Side-chain swaps in a minibinder against a fungal Post-SET domain protein

A phenylalanine on a strand of the target, met by both an arginine and a histidine of the starting binder, was the most distinctive residue of this site. The target was a Post-SET domain-containing protein from leotiomyceta, possibly a single domain of it, and the binder had 81 residues. Every structure and every effect on binding described here was predicted by computer, not measured.

Target sequence: MIVTPSWQQPSHPDLIQVISSPDKFGNFALSLVSLPAGAFFARIDKYHFVNDRSYATVEASQGRHLELDSDLLYVNHSCDPALEFDVTRMEVRVSHHRRLNKGDELTFFYPSTELHMAQPFDCHCRASECKGRIAGAAQMEPSHLDEYWLNQHVQEQLARKNYANDVIVATER

Starting binder: SIEEEISFTPEERAALSKDLGEEEIEELEAAAREAARSGDLEALRELRRFALDAAEEKPSMKTFLLLLGRAKHVIMGPSHK

Predicted structure:
Amino acid sequence: MIVTPSWQQPSHPDLIQVISSPDKFGNFALSLVSLPAGAFFARIDKYHFVNDRSYATVEASQGRHLELDSDLLYVNHSCDPALEFDVTRMEVRVSHHRRLNKGDELTFFYPSTELHMAQPFDCHCRASECKGRIAGAAQMEPSHLDEYWLNQHVQEQLARKNYANDVIVATER
Amino acid sequence: SIEEEISFTPEERAALSKDLGEEEIEELEAAAREAARSGDLEALRELRRFALDAAEEKPSMKTFLLLLGRAKHVIMGPSHK
């Protein structure tokens, strides 16, 4: 992601250390704090809405996209995420599965906000259950999604898709 | 190579020299190289914590985080972004 920050960095000097490299490693973020599982990490309070999804957007509800205007932008994907981005409540929490330790990379599960990714990619997070290709929640087997916390708008869209498929199967007799 | 990929640049070494001696800088390089060589994510996490804690008194220690980013890349593969 190549974004020139429009905000004063650091935006979260007590929570987030951004690590930047021009070419080799890209940007990523480290935690400056240790917190228990499920704890509040930060408010999502610096953002603006945009009309179309892109590699830089987060889907906040069906068809509504935002760009983050803070160092939260540098939180990358992991299949074993450290954080949950709750775009209904506009808050970031530590994963309910594990604690956050100082020096951990700050990550979230991108399909938890994206039914369809604007820019699918091959994940190299090295989690033991890494999903490999990340293209959005619609592209994943339901049994794989059961392991993850998902935003409500993603769950609702998946439920509508499954209902439509069940009706089609039932009428093909 | 690991030695080539996980080495401080001249600019980084100069920054570290404001707070650290040559032996300390070489020890930091060796630690990052060992974490990368062994694929030890836990060691990398501990080195990041050490760097962040040390930077409170020696601000140049944040430069070590750049080297640890290179170690992350070696362990975890190419960036997906």

The binder's third helix lay against target Leu30, Leu32 and Lys102 to Asp104. Its fourth helix ran past target Gln17, Ile19, Phe25, Phe28 and Arg126, and its tail reached Phe121 and His124. Each mutant was made from, and compared with, the best design so far.

1. His73Gln replaced a fourth-helix histidine that rested on target Phe25. The mutant ranked about level with the starting design and was not kept. Gln73 only grazed target Asp23, Phe25 and Gly26, which suggested that the histidine's ring contact contributed little.

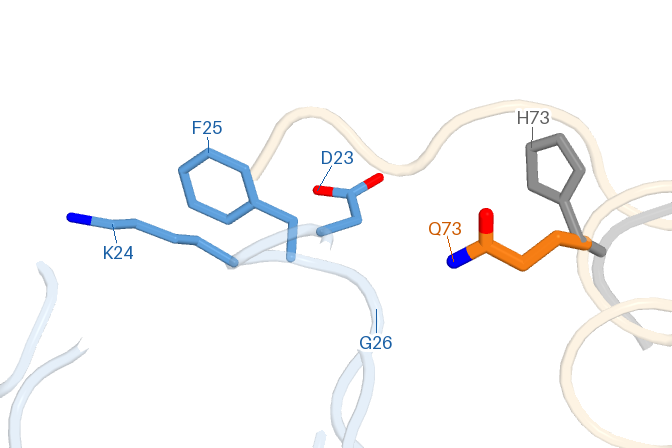
His73Gln beside target Asp23, Phe25 and Gly26, with the old side chain gray, the new one orange and target residues blue. In every panel, a dashed line is a polar contact in that particular model; a bond that most other predictions lack is treated as absent in the text.

2. Arg70Val changed the other fourth-helix residue lying on target Phe25. By the model, this mutant was far less likely to bind. It could not be placed reliably on the target. Arginine can lay its long, positively charged side chain across an aromatic ring, which valine probably could not imitate.

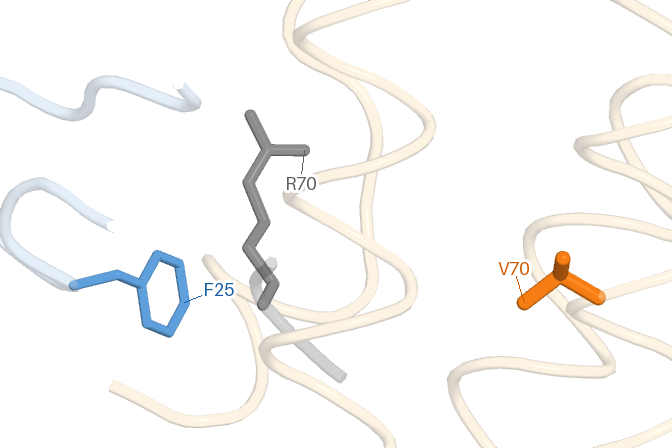
Arg70Val near target Phe25, overlaid on the earlier pose.

3. Pro78Lys removed a tail proline that sat against target His124. It ranked lower. Lys78 hardly reached His124, and binder Lys72 lost its contact with target Phe28. The rigid proline may have helped hold the tail in shape.

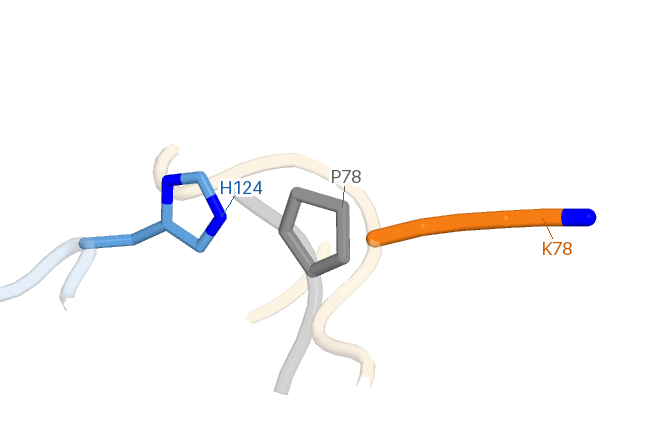
Pro78Lys next to target His124.

4. Gly69Tyr put a large ring on the fourth helix, where glycine had only brushed target Phe28. The result was inferior by the score. Tyr69 nevertheless lay against target Ser21, Phe25 and Phe28 and hydrogen-bonded to the backbone of Phe25 and Gly26, while binder Arg48 and Lys81 gained hydrogen bonds too. Binder Lys72 came off Phe28, perhaps displaced, but the contacts did not clearly explain the decline.

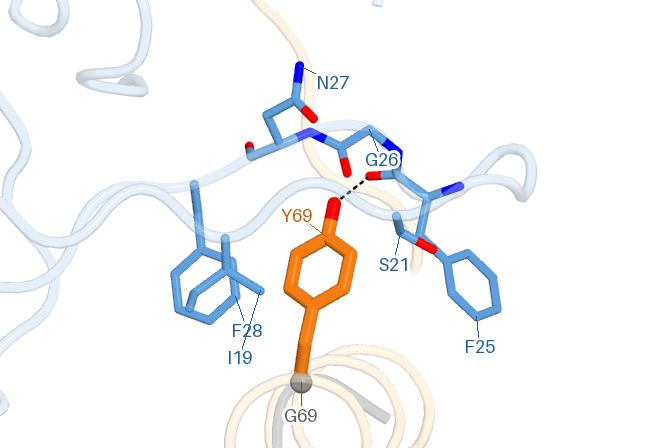
Gly69Tyr among target Ser21, Phe25, Gly26 and Phe28.

5. Lys72His altered a fourth-helix lysine that lay on target Phe28 and formed a salt bridge with Glu105. The model judged it less likely to bind. His72 kept the Phe28 contact but offered Glu105 only a hydrogen bond, and binder Arg48 left target Gly103. Losing the charge pair was the likely cost.

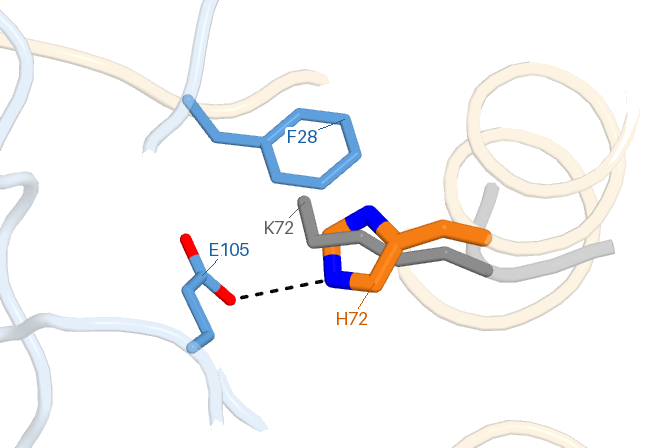
Lys72His with target Phe28 and Glu105.

6. Arg70Tyr tried an aromatic residue in place of the arginine on target Phe25. This mutant ranked far lower, and no dependable pose emerged. Since neither valine nor tyrosine served, the position seemed to need arginine's charge or flexible reach rather than mere bulk.

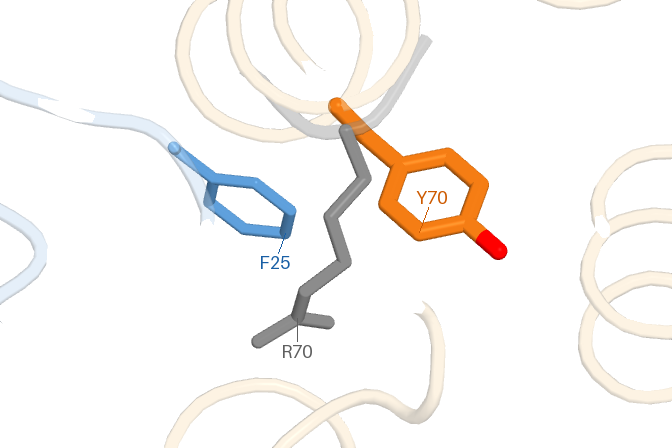
Arg70Tyr near target Phe25.

7. Met76Ile exchanged a methionine at the end of the fourth helix, where it leaned on target Arg126. By the score it was far inferior. Ile76 made only glancing contact with target His124, and binder Leu52 and Lys62 no longer rested on target Gln17. A shorter, branched side chain may have seated the helix less well.

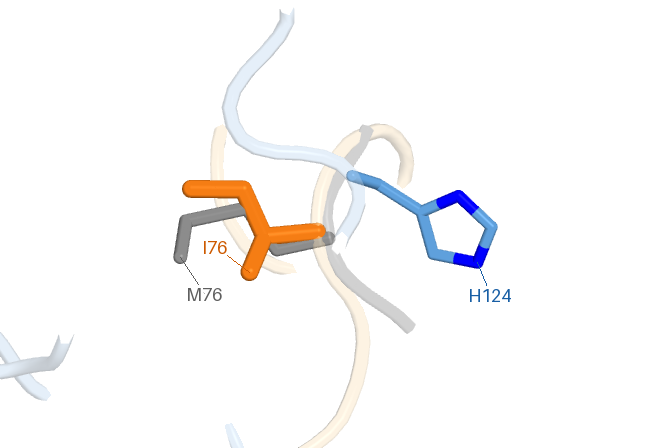
Met76Ile near target His124, with the old binder overlaid on the new pose.

8. Leu52Glu and Lys81Arg were made together. Leu52, on the third helix, touched target Gln17, Leu32 and Lys102, whereas the terminal Lys81 had no lasting contact. The double mutant was far less likely to bind, by the model. It adopted a different pose, with Glu52 holding no stable contact and Arg81 skimming target Ala56 and Tyr110. Putting a charge against Leu32 was a plausible cause, though the swaps were not separated here.

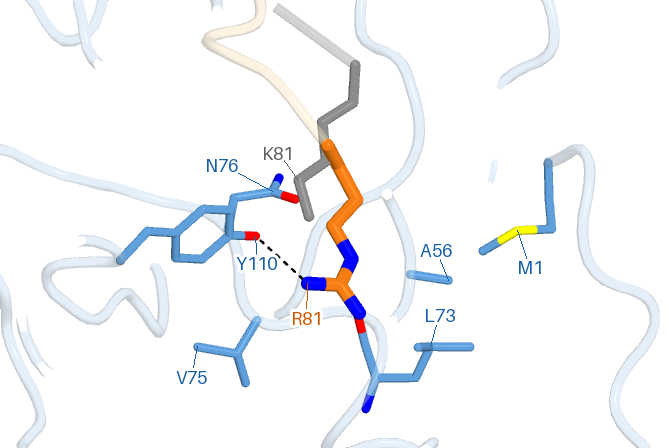
Lys81Arg near target Ala56, Leu73, Asn76 and Tyr110.

9. Ile75Glu changed a fourth-helix residue whose backbone hydrogen-bonded to target Arg126. The ranking fell. Despite its opposite charge, Glu75 scarcely met Arg126. The pose shifted, and although binder Arg48 gained a backbone partner in target Gly103, binder Arg45 lost its salt bridge with target Asp104. The hydrophobic isoleucine may have helped position the helix.

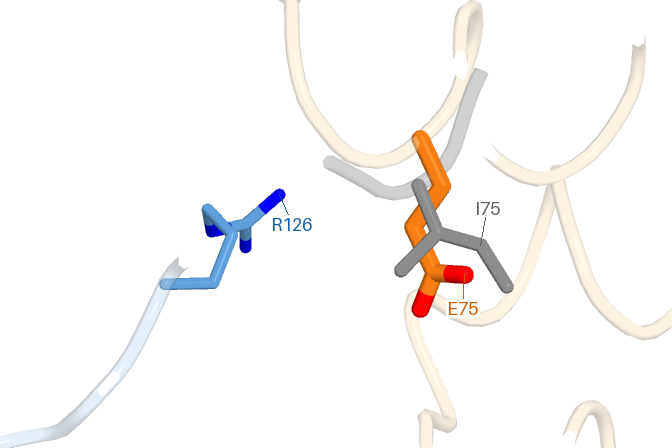
Ile75Glu beside target Arg126.

10. Glu5Gln altered a loop residue with no persistent target contact, and Pro78Met replaced the proline on target His124. Together they were far inferior by the score, and the complex could not be modelled with confidence. Loss of the proline's rigidity would fit mutant 3, but a role for Glu5Gln could not be excluded.

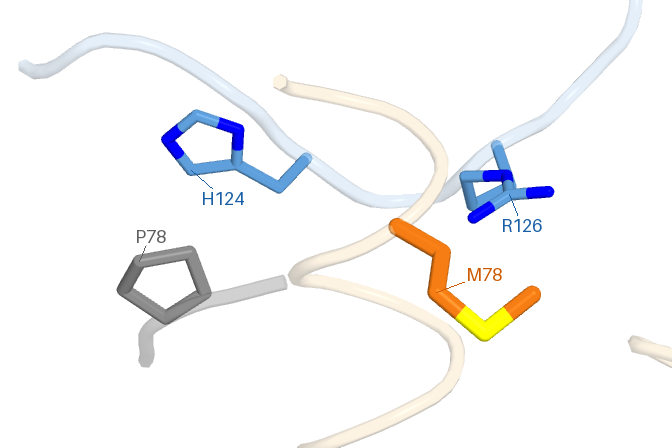
Pro78Met near target His124 and Arg126, overlaid on the earlier pose.

11. Lys72Val shortened the side chain that spanned target Phe28 and Glu105. It ranked far lower. Val72 held neither partner, and binder Arg48 again left target Gly103. The series suggested that both contacts mattered: lysine supplied packing and charge, histidine packing and a hydrogen bond, and valine none of these.

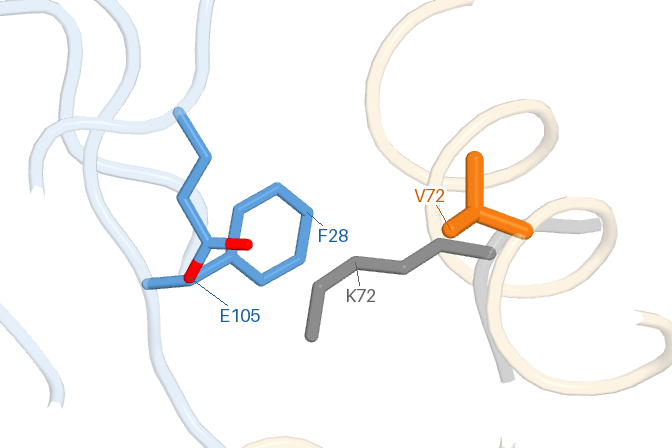
Lys72Val with target Phe28 and Glu105.

12. Ile6Val trimmed a loop residue with no regular target contact, while His80Tyr replaced the tail histidine on target Phe121. The model rated this mutant more likely to bind, and it became the best design so far. Tyr80 nestled among target Tyr55, Tyr110, Met117 and Phe121 and hydrogen-bonded to the Gln119 backbone. Binder Ser79 paired with the target Phe25 backbone, and Lys81 formed hydrogen bonds with target Asn27 and Leu73. Val6 remained uninvolved, so the larger ring probably anchored the tail, although neither swap was tested alone.

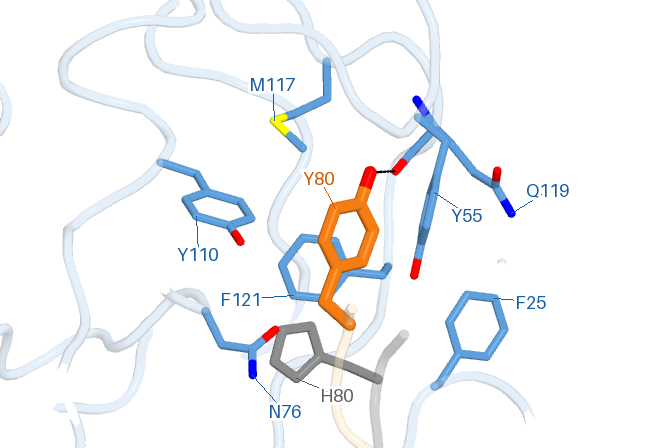
His80Tyr among target Tyr55, Tyr110, Met117, Gln119 and Phe121.

13. Lys81Arg was next made alone. Lys81 now lay on target Asn76 and Tyr110, bonding through its backbone to Asn27 and Asn76 and also to the Leu73 backbone. The mutant was superior by the score and was carried forward. Arg81 kept those hydrogen bonds and added others to target Tyr110 and the Tyr55 backbone, while binder Tyr80 traded the Gln119 backbone for that of Tyr55. Arginine's several hydrogen-bond donors apparently suited this pocket, which pointed to Leu52Glu as the problem in mutant 8, though the tail had since changed.

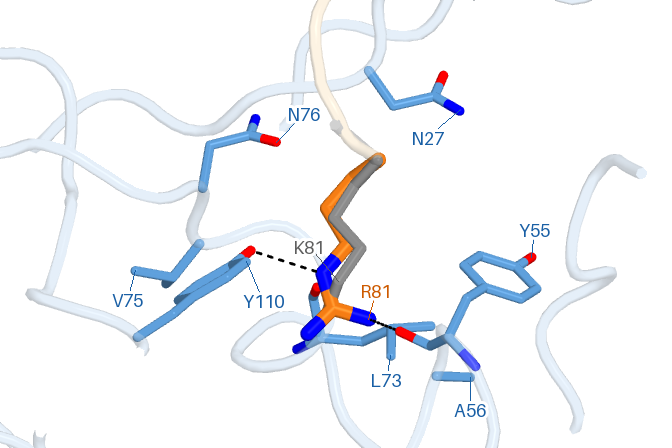
Lys81Arg among target Asn27, Tyr55, Leu73, Asn76 and Tyr110.

14. Gly39Val changed a loop glycine that was just within reach of target Arg126, and Leu52Val shortened the leucine on target Leu32 and Lys102. The pair ranked far lower and gave no trustworthy pose. Valine might have strained the loop, underfilled the leucine's place, or both.

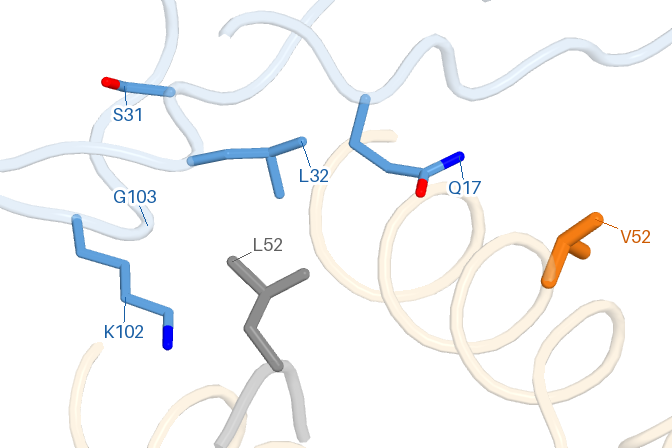
Leu52Val near target Gln17, Leu32 and Lys102, overlaid on the earlier pose.

15. Arg48Gln replaced a third-helix arginine that rested on target Leu30. It ranked higher and became the best design so far. Gln48 kept Leu30, fitted against target Gly103 and hydrogen-bonded to its backbone. Binder Leu52 gained target Gln17 and Leu30, and Arg70 regained Phe25, although Ser79 and Tyr80 each gave up some packing. The smaller, neutral amide may have let the helix settle more snugly.

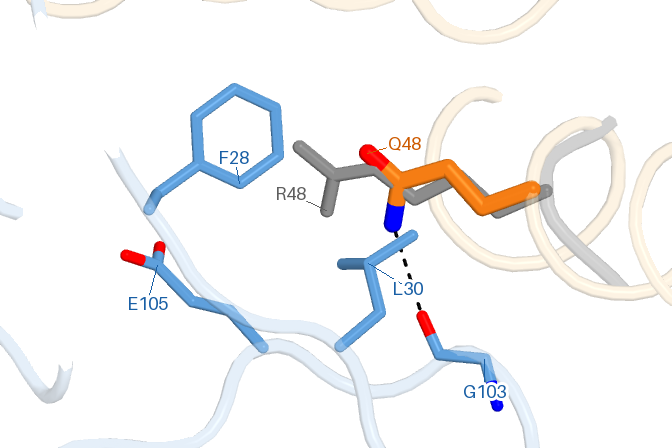
Arg48Gln beside target Leu30 and Gly103.

16. Arg81Gln changed the terminal arginine, which touched target Leu73, Tyr74 and Asn76 and hydrogen-bonded to Asn27, Tyr55, Leu73, Asn76 and Tyr110. By the model, binding became less likely. Gln81 merely brushed target Phe25 and Gln119, and binder Arg70 and His73 both left Phe25. Glutamine presumably lacked the length and charge to hold the tail in the pocket.

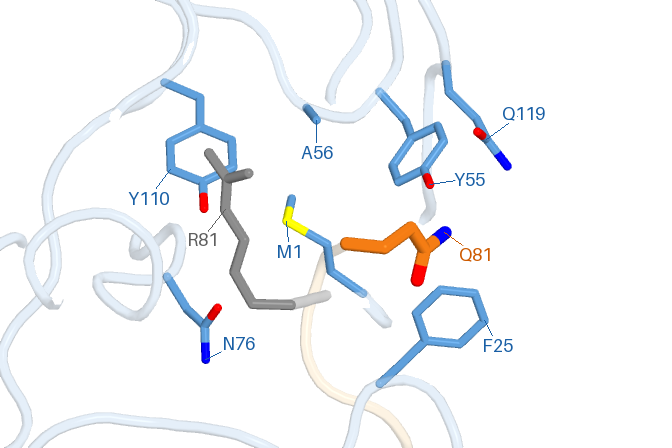
Arg81Gln near target Phe25, Tyr55, Asn76, Tyr110 and Gln119.

The best design overall was mutant 15, carrying Ile6Val, Arg48Gln, His80Tyr and Lys81Arg. It ranked far higher than the start, and its interface was predicted with confidence.

Final binder: SIEEEVSFTPEERAALSKDLGEEEIEELEAAAREAARSGDLEALRELQRFALDAAEEKPSMKTFLLLLGRAKHVIMGPSYR

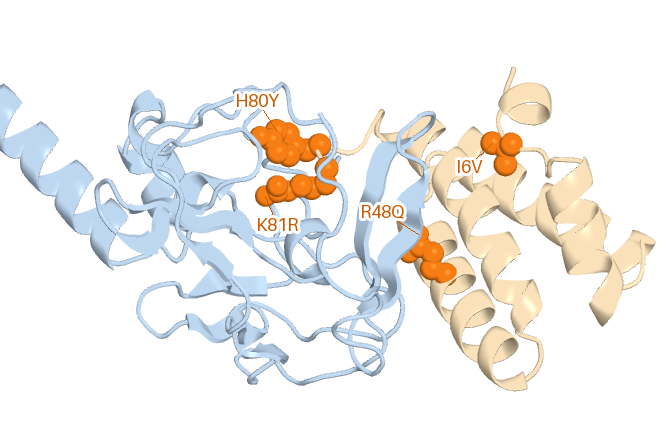
The final complex, with the target pale blue, the binder pale orange and the changed side chains as orange spheres.

For this target, the predictions favored a binder with two seated helices and an anchored tail. On the third helix, that meant a neutral amide at 48 for target Leu30 and Gly103, and probably leucine at 52 for Leu32. The untested binder Asp53 and Glu56 paired with target Lys102. On the fourth helix, they favored Arg70 by target Phe25, a long positive side chain at 72 for Phe28 and Glu105, and hydrophobic Ile75 and Met76 near Cys125 and Arg126, while position 73 tolerated glutamine. In the tail, they favored Pro78, apparently a tyrosine at 80 for target Tyr110, Met117 and Phe121, and arginine at 81 for the Tyr55 and Leu73 backbones. They disfavored short branched residues at 70, 72 and 76, tyrosine at 69 or 70, an acid at 75 and probably at 52, and glutamine at 81.